# Designing a nanobody against the ribosomal protein bS6c

The target is small ribosomal subunit protein bS6c from Phaeocystis.

Target sequence: MRKELELYEIILLLDPNLIDNEVNNKIEFYQEFLMGKGSKVMVQNQGRKGLSYAIKKFEAANFIQIVFLGNGKLINLLNSTIRRDERVLRHIVTKLNKTF

Starting nanobody, numbered sequentially along the chain: QVQLQESGGGLVMTGGSLRLSCAVSGRTDSIINVAWFRQAPGKEREFVSGMIAASTFTYSADSVKDRFTISRDKTKNTVYLQMNSLKPEDTAVYYCAADATANLDYSREKETYDYWGQGTQVTVSS

Modelled complex:
């Protein structure tokens, strides 16, 4: 069943101890994952930032912002993939409203 | 039907700052991307900075990314371009543009944008 694609944003908080090449590899992995499922994707590395409170004992994270076209099915696939990725400390998915 | 109106242009000295405004009206609930472009005399209109309207996601041309910041005031349906450390080469007519189609792959290309303002002149003097 084909459903209308909607605009989503996901923020990935990656292990702060990843070196630049490893962060880039993660970005490429998720970008290719989404594109391989037919999504259109924009990705931005926001860099390493401190956290207001620790997550899994880390006090910082590499913040990756991804805006993409998807639906509930793609979101479920993405969530499952992220949950298996030990280098992702947290992720936050938001459906973006079209209202300006 | 989306209407865009730029303001805030003017004459400024090298090293100075200006903030451009783009008032967005009409069927604004359809807008996905808003971007600033500029056109210097004798040159092609070029991408400056853009954003996804419902997000904090912003993107800029390499030449301005450390000096220009795009932002939005949700309560006023207004998009801003804060331009700092201005140089003579920033002299141009600046245009606000909006896209109602989620063509994320081509968000830096002028052909992607359906709606355009009339432009505001920025002149940076030595």
């Amino acid at each position: 069943m084909r459903k209308e694609l909607e605009l989503y944003e996901i923020i990935l908080l990656l292990d702060p101890n990843l070196i630049d090449n490893e962060v880039n590899n993660k970005i490429e992995f998720y970008q290719e994952f989404l594109m391989g499922k037919g999504s259109k994707v924009m990705v931005q590395n926001q860099g390493r930032k401190g956290l207001s409170y620790a997550i899994k004992k880390f006090e910082a994270a590499n913040f990756i912002q991804i805006v993409f076209l998807g639906n509930g099915k793609l979101i479920n696939l993405l969530n499952s993939t992220i949950r298996r990725d030990e280098r992702v400390l947290r992720h936050i998915v938001t459906k973006l409203n079209k209202t300006f | 039907q989306v209407q865009l109106q730029e303001s805030g242009g003017g004459l400024v000295m090298t090293g100075g700052s200006l903030r451009l405004s783009c008032a967005v009206s009409g069927r604004t609930d359809s807008i996905i991307n808003v971007a600033w472009f500029r056109q210097a005399p004798g040159k092609e209109r070029e991408f400056v900075s853009g954003m996804i309207a419902a997000s904090t996601f912003t993107y800029s041309a390499d030449s301005v990314k450390d000096r220009f910041t795009i932002s939005r005031d949700k309560t006023k349906n207004t998009v801003y371009l804060q331009m700092n450390s201005l140089k003579p080469e920033d002299t141009a007519v600046y245009y606000c543009a909006a896209d109602a189609t989620a063509n994320l792959d081509y968000s830096r290309e002028k052909e992607t944008y359906d709606y355009w303002g009339q432009g505001t002149q920025v002149t940076v003097s030595s």

Every structure here is modelled, and every effect on binding comes from a computed interface score, not from an experiment.

## CDR2 and CDR3 over the strands

What happens if CDR2 takes S55P and Y59N while CDR3 takes L104R and S107L?

Prediction: the S55P + Y59N + L104R + S107L variant falls far behind the starting design, so none of its swaps is kept. In the start, the binder's S55 hydrogen-bonds to the target's E9 and rests on L96, while Y59 and S107 both cover M42. L104 reaches furthest, touching L7, K40, M42, V67 and F68. The model finds no dependable placement for the variant, so its new contacts can't be read. One likely problem is L104R, which puts a positive charge among hydrophobic target residues and close to the positive K40.

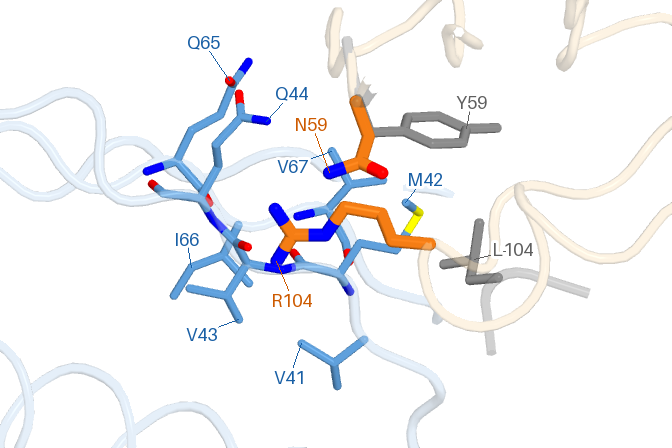
L104R and Y59N laid onto the earlier design's pose, with old side chains gray, new ones orange and target residues, including M42 and V67, blue. Each close-up shows one of several predicted models, with close polar atoms joined by dashes; the text counts only contacts that most of the models share.

Would a smaller change, S55R + Y59L, both in CDR2, do better?

Prediction: this variant is much less likely to bind, by the model, and the starting design remains the best so far. S55 gives up its place beside the target's E9 and L96, and Y59 its cover over M42, with no reliable pose to show what replaces them. Arginine's positive charge might seem a good match for the acidic E9. It is also far bulkier than serine, which may be why the charge doesn't rescue the variant.

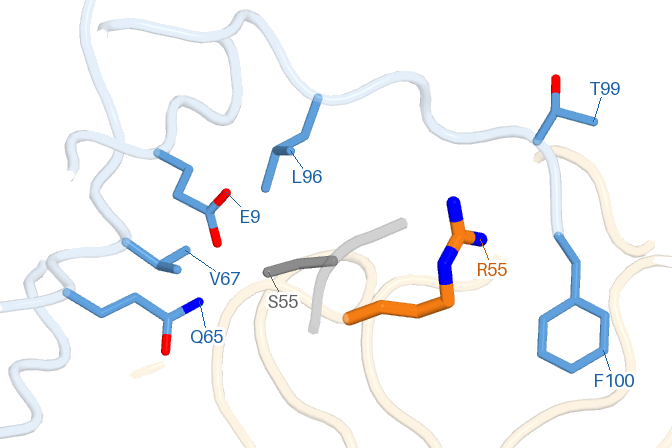
S55R laid onto the earlier design's pose, near the target's E9, Q65 and L96.

## CDR1, Y59 and the K40 side

What does T28S in CDR1 do when paired with Y59S in CDR2?

Prediction: T28S + Y59S is expected to hurt binding badly, and neither swap is carried forward. Before the change, T28 sits against the target's F100 and Y59 against M42. Afterwards the modelled complex is too uncertain to assign contacts. Serine has no aromatic ring, so the loss of Y59's broad surface over M42 is a plausible cause, though T28S could contribute.

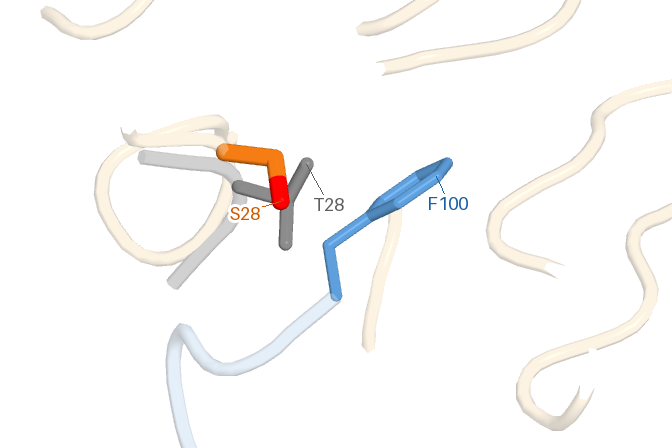
T28S beside the target's F100.

Can the interface take I32V in CDR1, T58L in CDR2, and D105N + S107R in CDR3, all at once?

Prediction: the four-swap variant comes out far behind, leaving the best design so far unchanged. I32 had been resting on the target's K98, and T58 hydrogen-bonding to Q44 through its own backbone. D105 formed a salt bridge with K40, and S107 lay against M42. No trustworthy arrangement emerges for the replacements. D105N removes the negative charge that answers the positive K40, which probably counts against it, but the other three swaps can't be cleared.

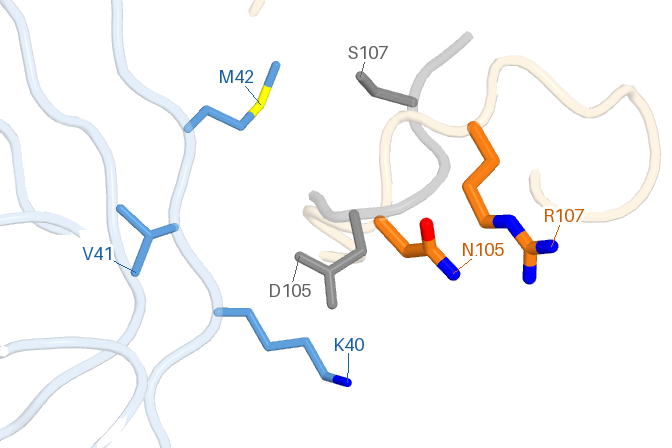
D105N and S107R near the target's K40 and M42.

## CDR2 beside E9, CDR1 beside F100

How does CDR2 respond to S55R + T56H?

Prediction: binding is expected to suffer heavily, and both original residues stay. S55 had its hydrogen bond to the target's E9 and its contact with L96; its neighbour T56 had a hydrogen bond to Q65. The model can't place the variant with confidence. Both newcomers are larger than the residues they replace, so crowding may be at work, and the pair doesn't show which swap matters more.

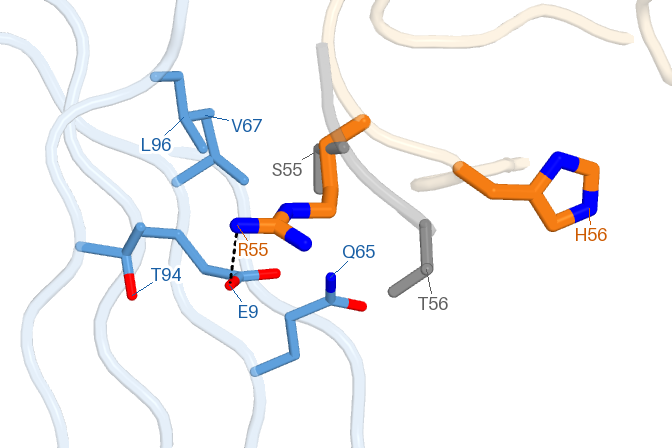
S55R and T56H near the target's E9, Q65 and L96.

What about two neighbours in CDR1, T28V + D29P?

Prediction: this variant holds level with the best design so far, neither ahead nor behind by any clear margin, and it isn't carried forward. V28 still lies against the target's F100, as T28 did. D29 only grazed K98, T99 and F100, and P29 keeps a similarly light touch on K98 and T99. Elsewhere, the binder's I52 picks up M42. Valine is close to threonine in size, which may explain why the contact with F100 survives.

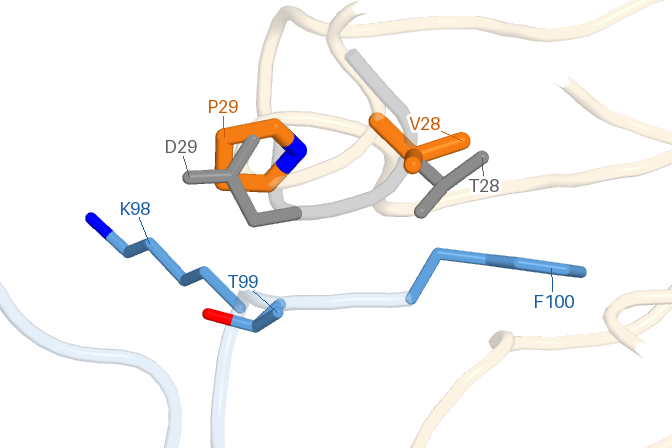
T28V and D29P beside the target's K98, T99 and F100.

## F57 and its neighbours

Can CDR2 accept S55G + F57E?

Prediction: the variant is far less likely to bind, by the model, and the best design so far stands. F57 is the broadest CDR2 contact, covering the target's M42, V43, Q44, Q65 and V67, while S55 holds E9 and touches L96. Neither set of contacts can be traced in the variant's uncertain pose. Glutamate brings a negative charge to a spot where an aromatic ring had been covering hydrophobic residues, a likely mismatch. S55G also strips away serine's hydroxyl, so the blame may be shared.

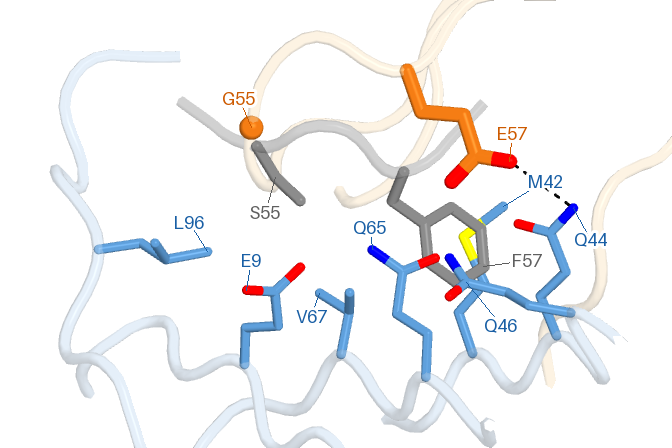
F57E and S55G near the target's M42, Q65, V67 and E9.

What if the charge is positive instead, with F57R joined by V34L in CDR1 and A102P + L104T in CDR3?

Prediction: V34L + F57R + A102P + L104T trails the best design so far by a wide margin, and all four swaps are dropped. They disturb several contacts together: V34 on the target's F100, A102 on L69, F57 on its strand patch and L104 on its own hydrophobic cluster. No confident placement survives. Two large hydrophobic side chains give way to polar ones, which plausibly hurts, but the individual effects can't be separated.

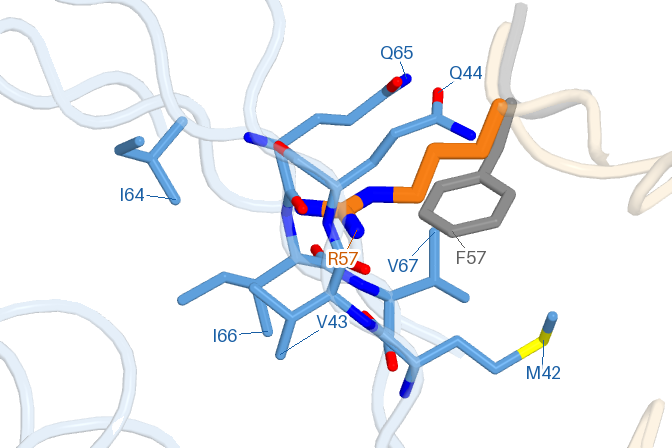
F57R laid onto the earlier design's pose, near the target's M42, Q44, Q65 and V67.

## CDR2 at the end of the target chain

Does A53N in CDR2 change anything, alongside Y106R in CDR3?

Prediction: A53N + Y106R comes out ahead, and both swaps are carried forward. A53 merely rested on the target's F100. N53 keeps that contact and adds a hydrogen bond from its side chain to the backbone of K98. I52 also gains contact with M42. Position 106 has no steady target contact before or after. The new hydrogen bond is a reasonable explanation for the gain, although Y106R was never tested apart from it.

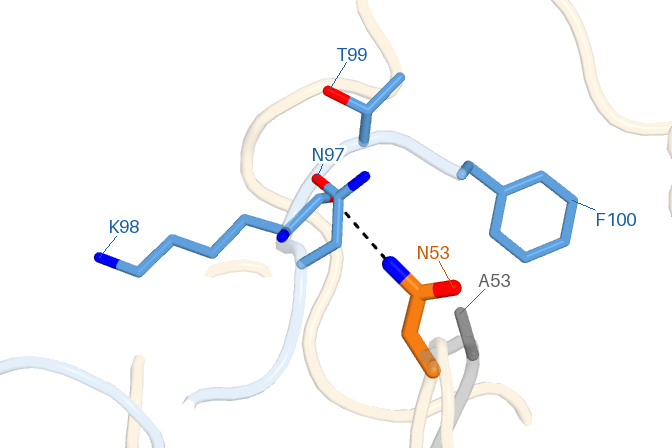
A53N beside the target's K98 and F100.

What follows from A54G in CDR2 together with Y113F in CDR3?

Prediction: the variant is more likely to bind, by the model, and becomes the best design so far, now carrying N53, G54, R106 and F113. The contacts don't readily explain why. A54 had rested on the target's N97, and G54 has only a faint contact with L96 and N97. Residue 113 doesn't steadily touch the target in either version. The binder's D105 does gain contact with K40, but nothing shows which swap is responsible.

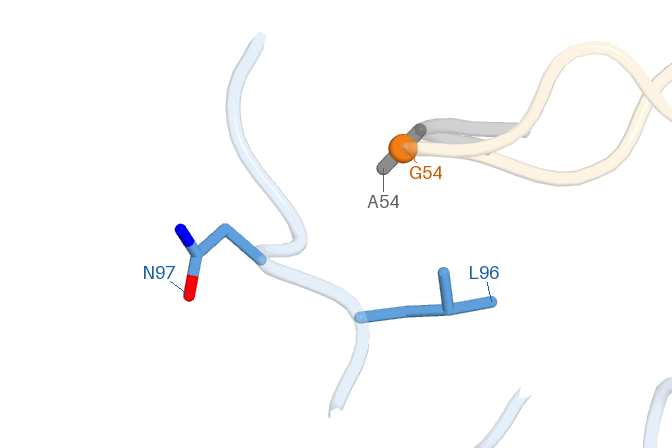
A54G near the target's L96 and N97.

## The middle of CDR2 and its CDR1 neighbours

Could CDR2 be rebuilt more widely, with G54T + S55R + F57Q + Y59V?

Prediction: this variant drops far behind, and the best design so far keeps its CDR2. The changes affect the light touch of G54, S55's link to the target's E9, F57's wide contact and Y59's cover over M42. The variant has no pose firm enough to interpret. Glutamine is polar but uncharged, so F57's role seems to depend on more than avoiding charge; its hydrophobic ring may be what is missed. Four simultaneous swaps keep that tentative.

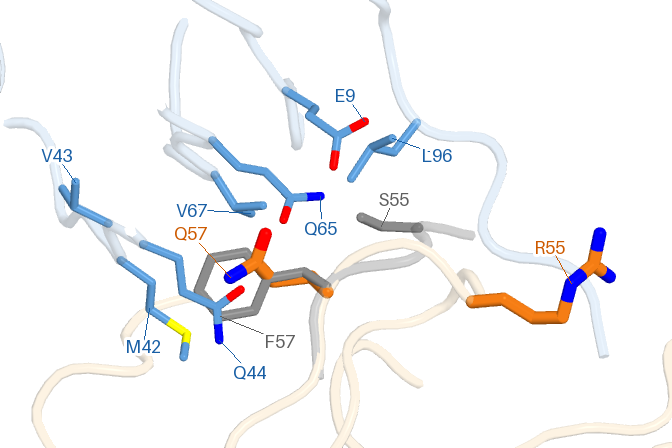
F57Q and S55R laid onto the earlier design's pose, near the target's E9, M42, Q65 and V67.

How does T28L in CDR1 fare beside F57E in CDR2?

Prediction: T28L + F57E is expected to hurt binding severely, and neither swap is kept. T28 had been against the target's F100, and F57 across M42, V43, Q44, Q65 and V67. The variant's placement is unreliable. The negative charge at 57 is again a likely liability, since it replaces a hydrophobic ring over M42 and V67. Leucine is larger than threonine, but its own effect can't be isolated.

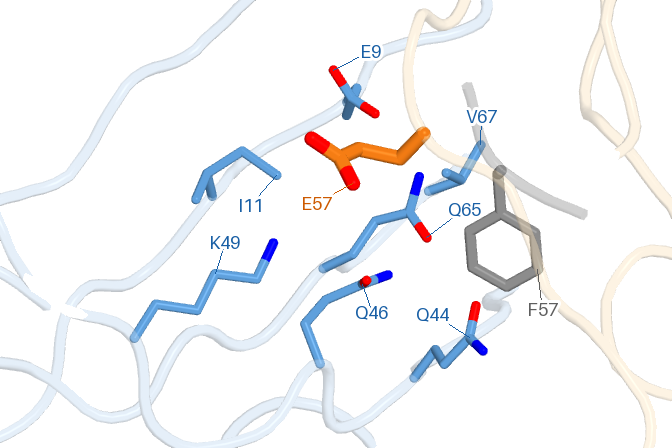
F57E near the target's Q44, Q65 and V67.

What if D29I in CDR1 is combined with S55R in CDR2?

Prediction: by the model, the variant is much less likely to bind, so D29 and S55 remain. D29 had only a slight contact with the target's K98, whereas S55 had its hydrogen bond to E9 and its contact with L96. The altered complex can't be posed with confidence. The greater loss appears to lie at 55, where serine is small as well as polar and arginine is not small, but D29I may also play a part.

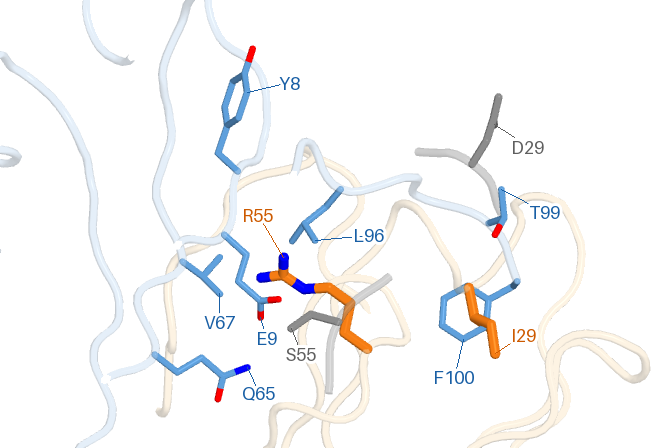
S55R and D29I laid onto the earlier design's pose, near the target's E9, L96 and K98.

## From the CDR1 edge to CDR3

What do I31S in CDR1, N53G + T58A in CDR2 and D105N in CDR3 do together?

Prediction: the variant lands far behind the best design so far, which is left unaltered. I31 and N53 had both been against the target's F100, T58 had its backbone hydrogen bond to Q44, and D105 lay against K40. None of this can be confirmed in the variant's doubtful pose. Glycine has no side chain to cover F100, one plausible weakness among four overlapping changes.

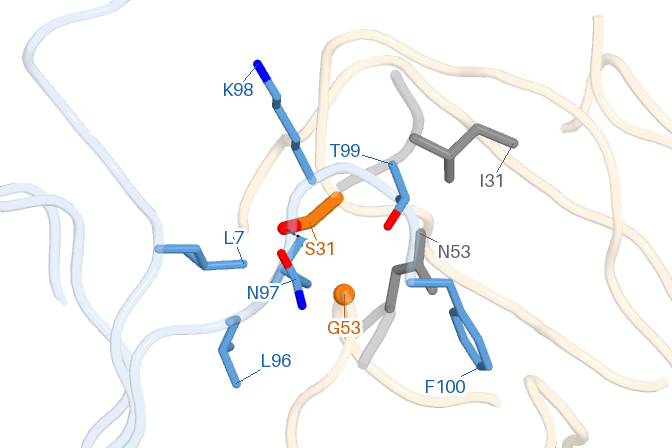
N53G and I31S near the target's K98 and F100.

And I32T + N33L in CDR1, with T58I in CDR2 and S107P in CDR3?

Prediction: this four-swap variant comes out ahead, and all four changes are carried forward. T32 lightly touches the target's L7 and K98, where I32 grazed only L7. L33 gains a faint contact with M42, which N33 lacked. I58 preserves the backbone hydrogen bond to Q44, and P107 still covers M42. The binder's I52 gains V67, while L104 gives up L7. These are modest shifts, and they don't reveal which swap brings the benefit.

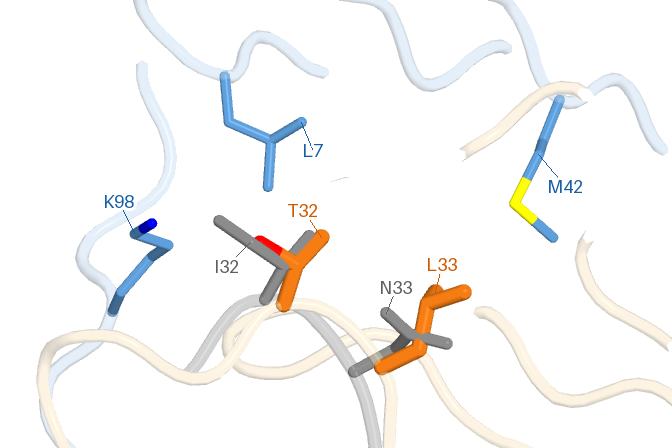
I32T and N33L near the target's L7, M42 and K98.

Finally, can Y59K in CDR2 be combined with L104A in CDR3?

Prediction: Y59K + L104A falls far behind, and both original residues stay. Y59 had covered the target's M42, while L104 packed among K40, M42, V67 and F68. The model offers no secure pose for their replacements. Alanine is hydrophobic but much smaller than leucine, so it probably can't fill the same space. Y59K may do harm as well.

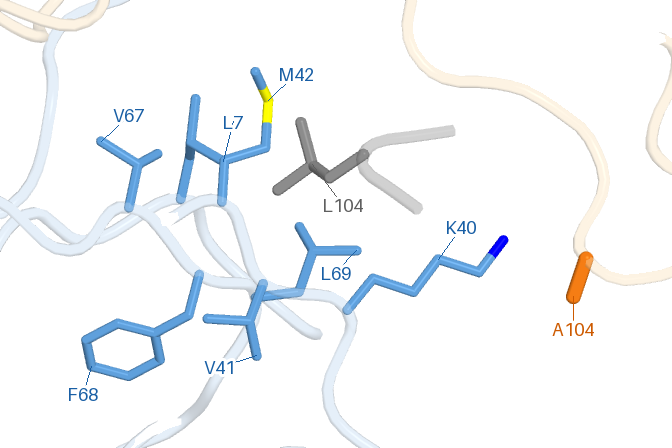
L104A laid onto the earlier design's pose, near the target's K40, M42, V67 and F68.

## The overall best design

The best design overall is the one carrying I32T, N33L, A53N, A54G, T58I, Y106R, S107P and Y113F. It is predicted to bind far better than the start, with a confidently modelled interface.

Final nanobody: QVQLQESGGGLVMTGGSLRLSCAVSGRTDSITLVAWFRQAPGKEREFVSGMINGSTFIYSADSVKDRFTISRDKTKNTVYLQMNSLKPEDTAVYYCAADATANLDRPREKETFDYWGQGTQVTVSS

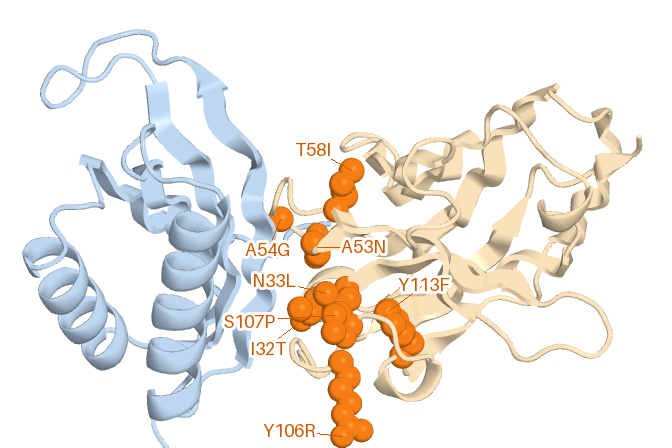
The whole final complex, with the target pale blue, the binder pale orange and the side chains that differ from the start as orange spheres.

## What this target wants from a binder

The predictions favor a hydrophobic core against the target's strands. At 57, phenylalanine covers M42 and V67; glutamate, arginine and glutamine all appear in variants that fall far behind. At 104, leucine fits among M42, V67 and F68, while arginine, threonine and alanine fare badly. At 59, tyrosine sits on M42, and asparagine, leucine, serine, valine and lysine all accompany heavy predicted losses. An aromatic ring seems to matter there, not just hydrophobicity. Each of these swaps had company, so the pattern is suggestive, not proven.

Around that core, the predictions favor a small, polar serine at 55, near the target's E9, and threonine at 56, hydrogen-bonded to Q65. Arginine, glycine and proline at 55 all feature in poor variants. An acidic residue at 105 suits the positive K40, and both variants with D105N do badly, again alongside other swaps.

At the end of the target chain, F100 favors close cover from binder residues such as T28, V34 and V79. Asparagine at 53 adds a hydrogen bond to the backbone of K98, and glycine at 54 belongs to a variant that comes out ahead. Isoleucine at 58 and proline at 107 are tolerated in good company. The main things to avoid are charge or lost bulk in the hydrophobic core, and a large side chain at 55.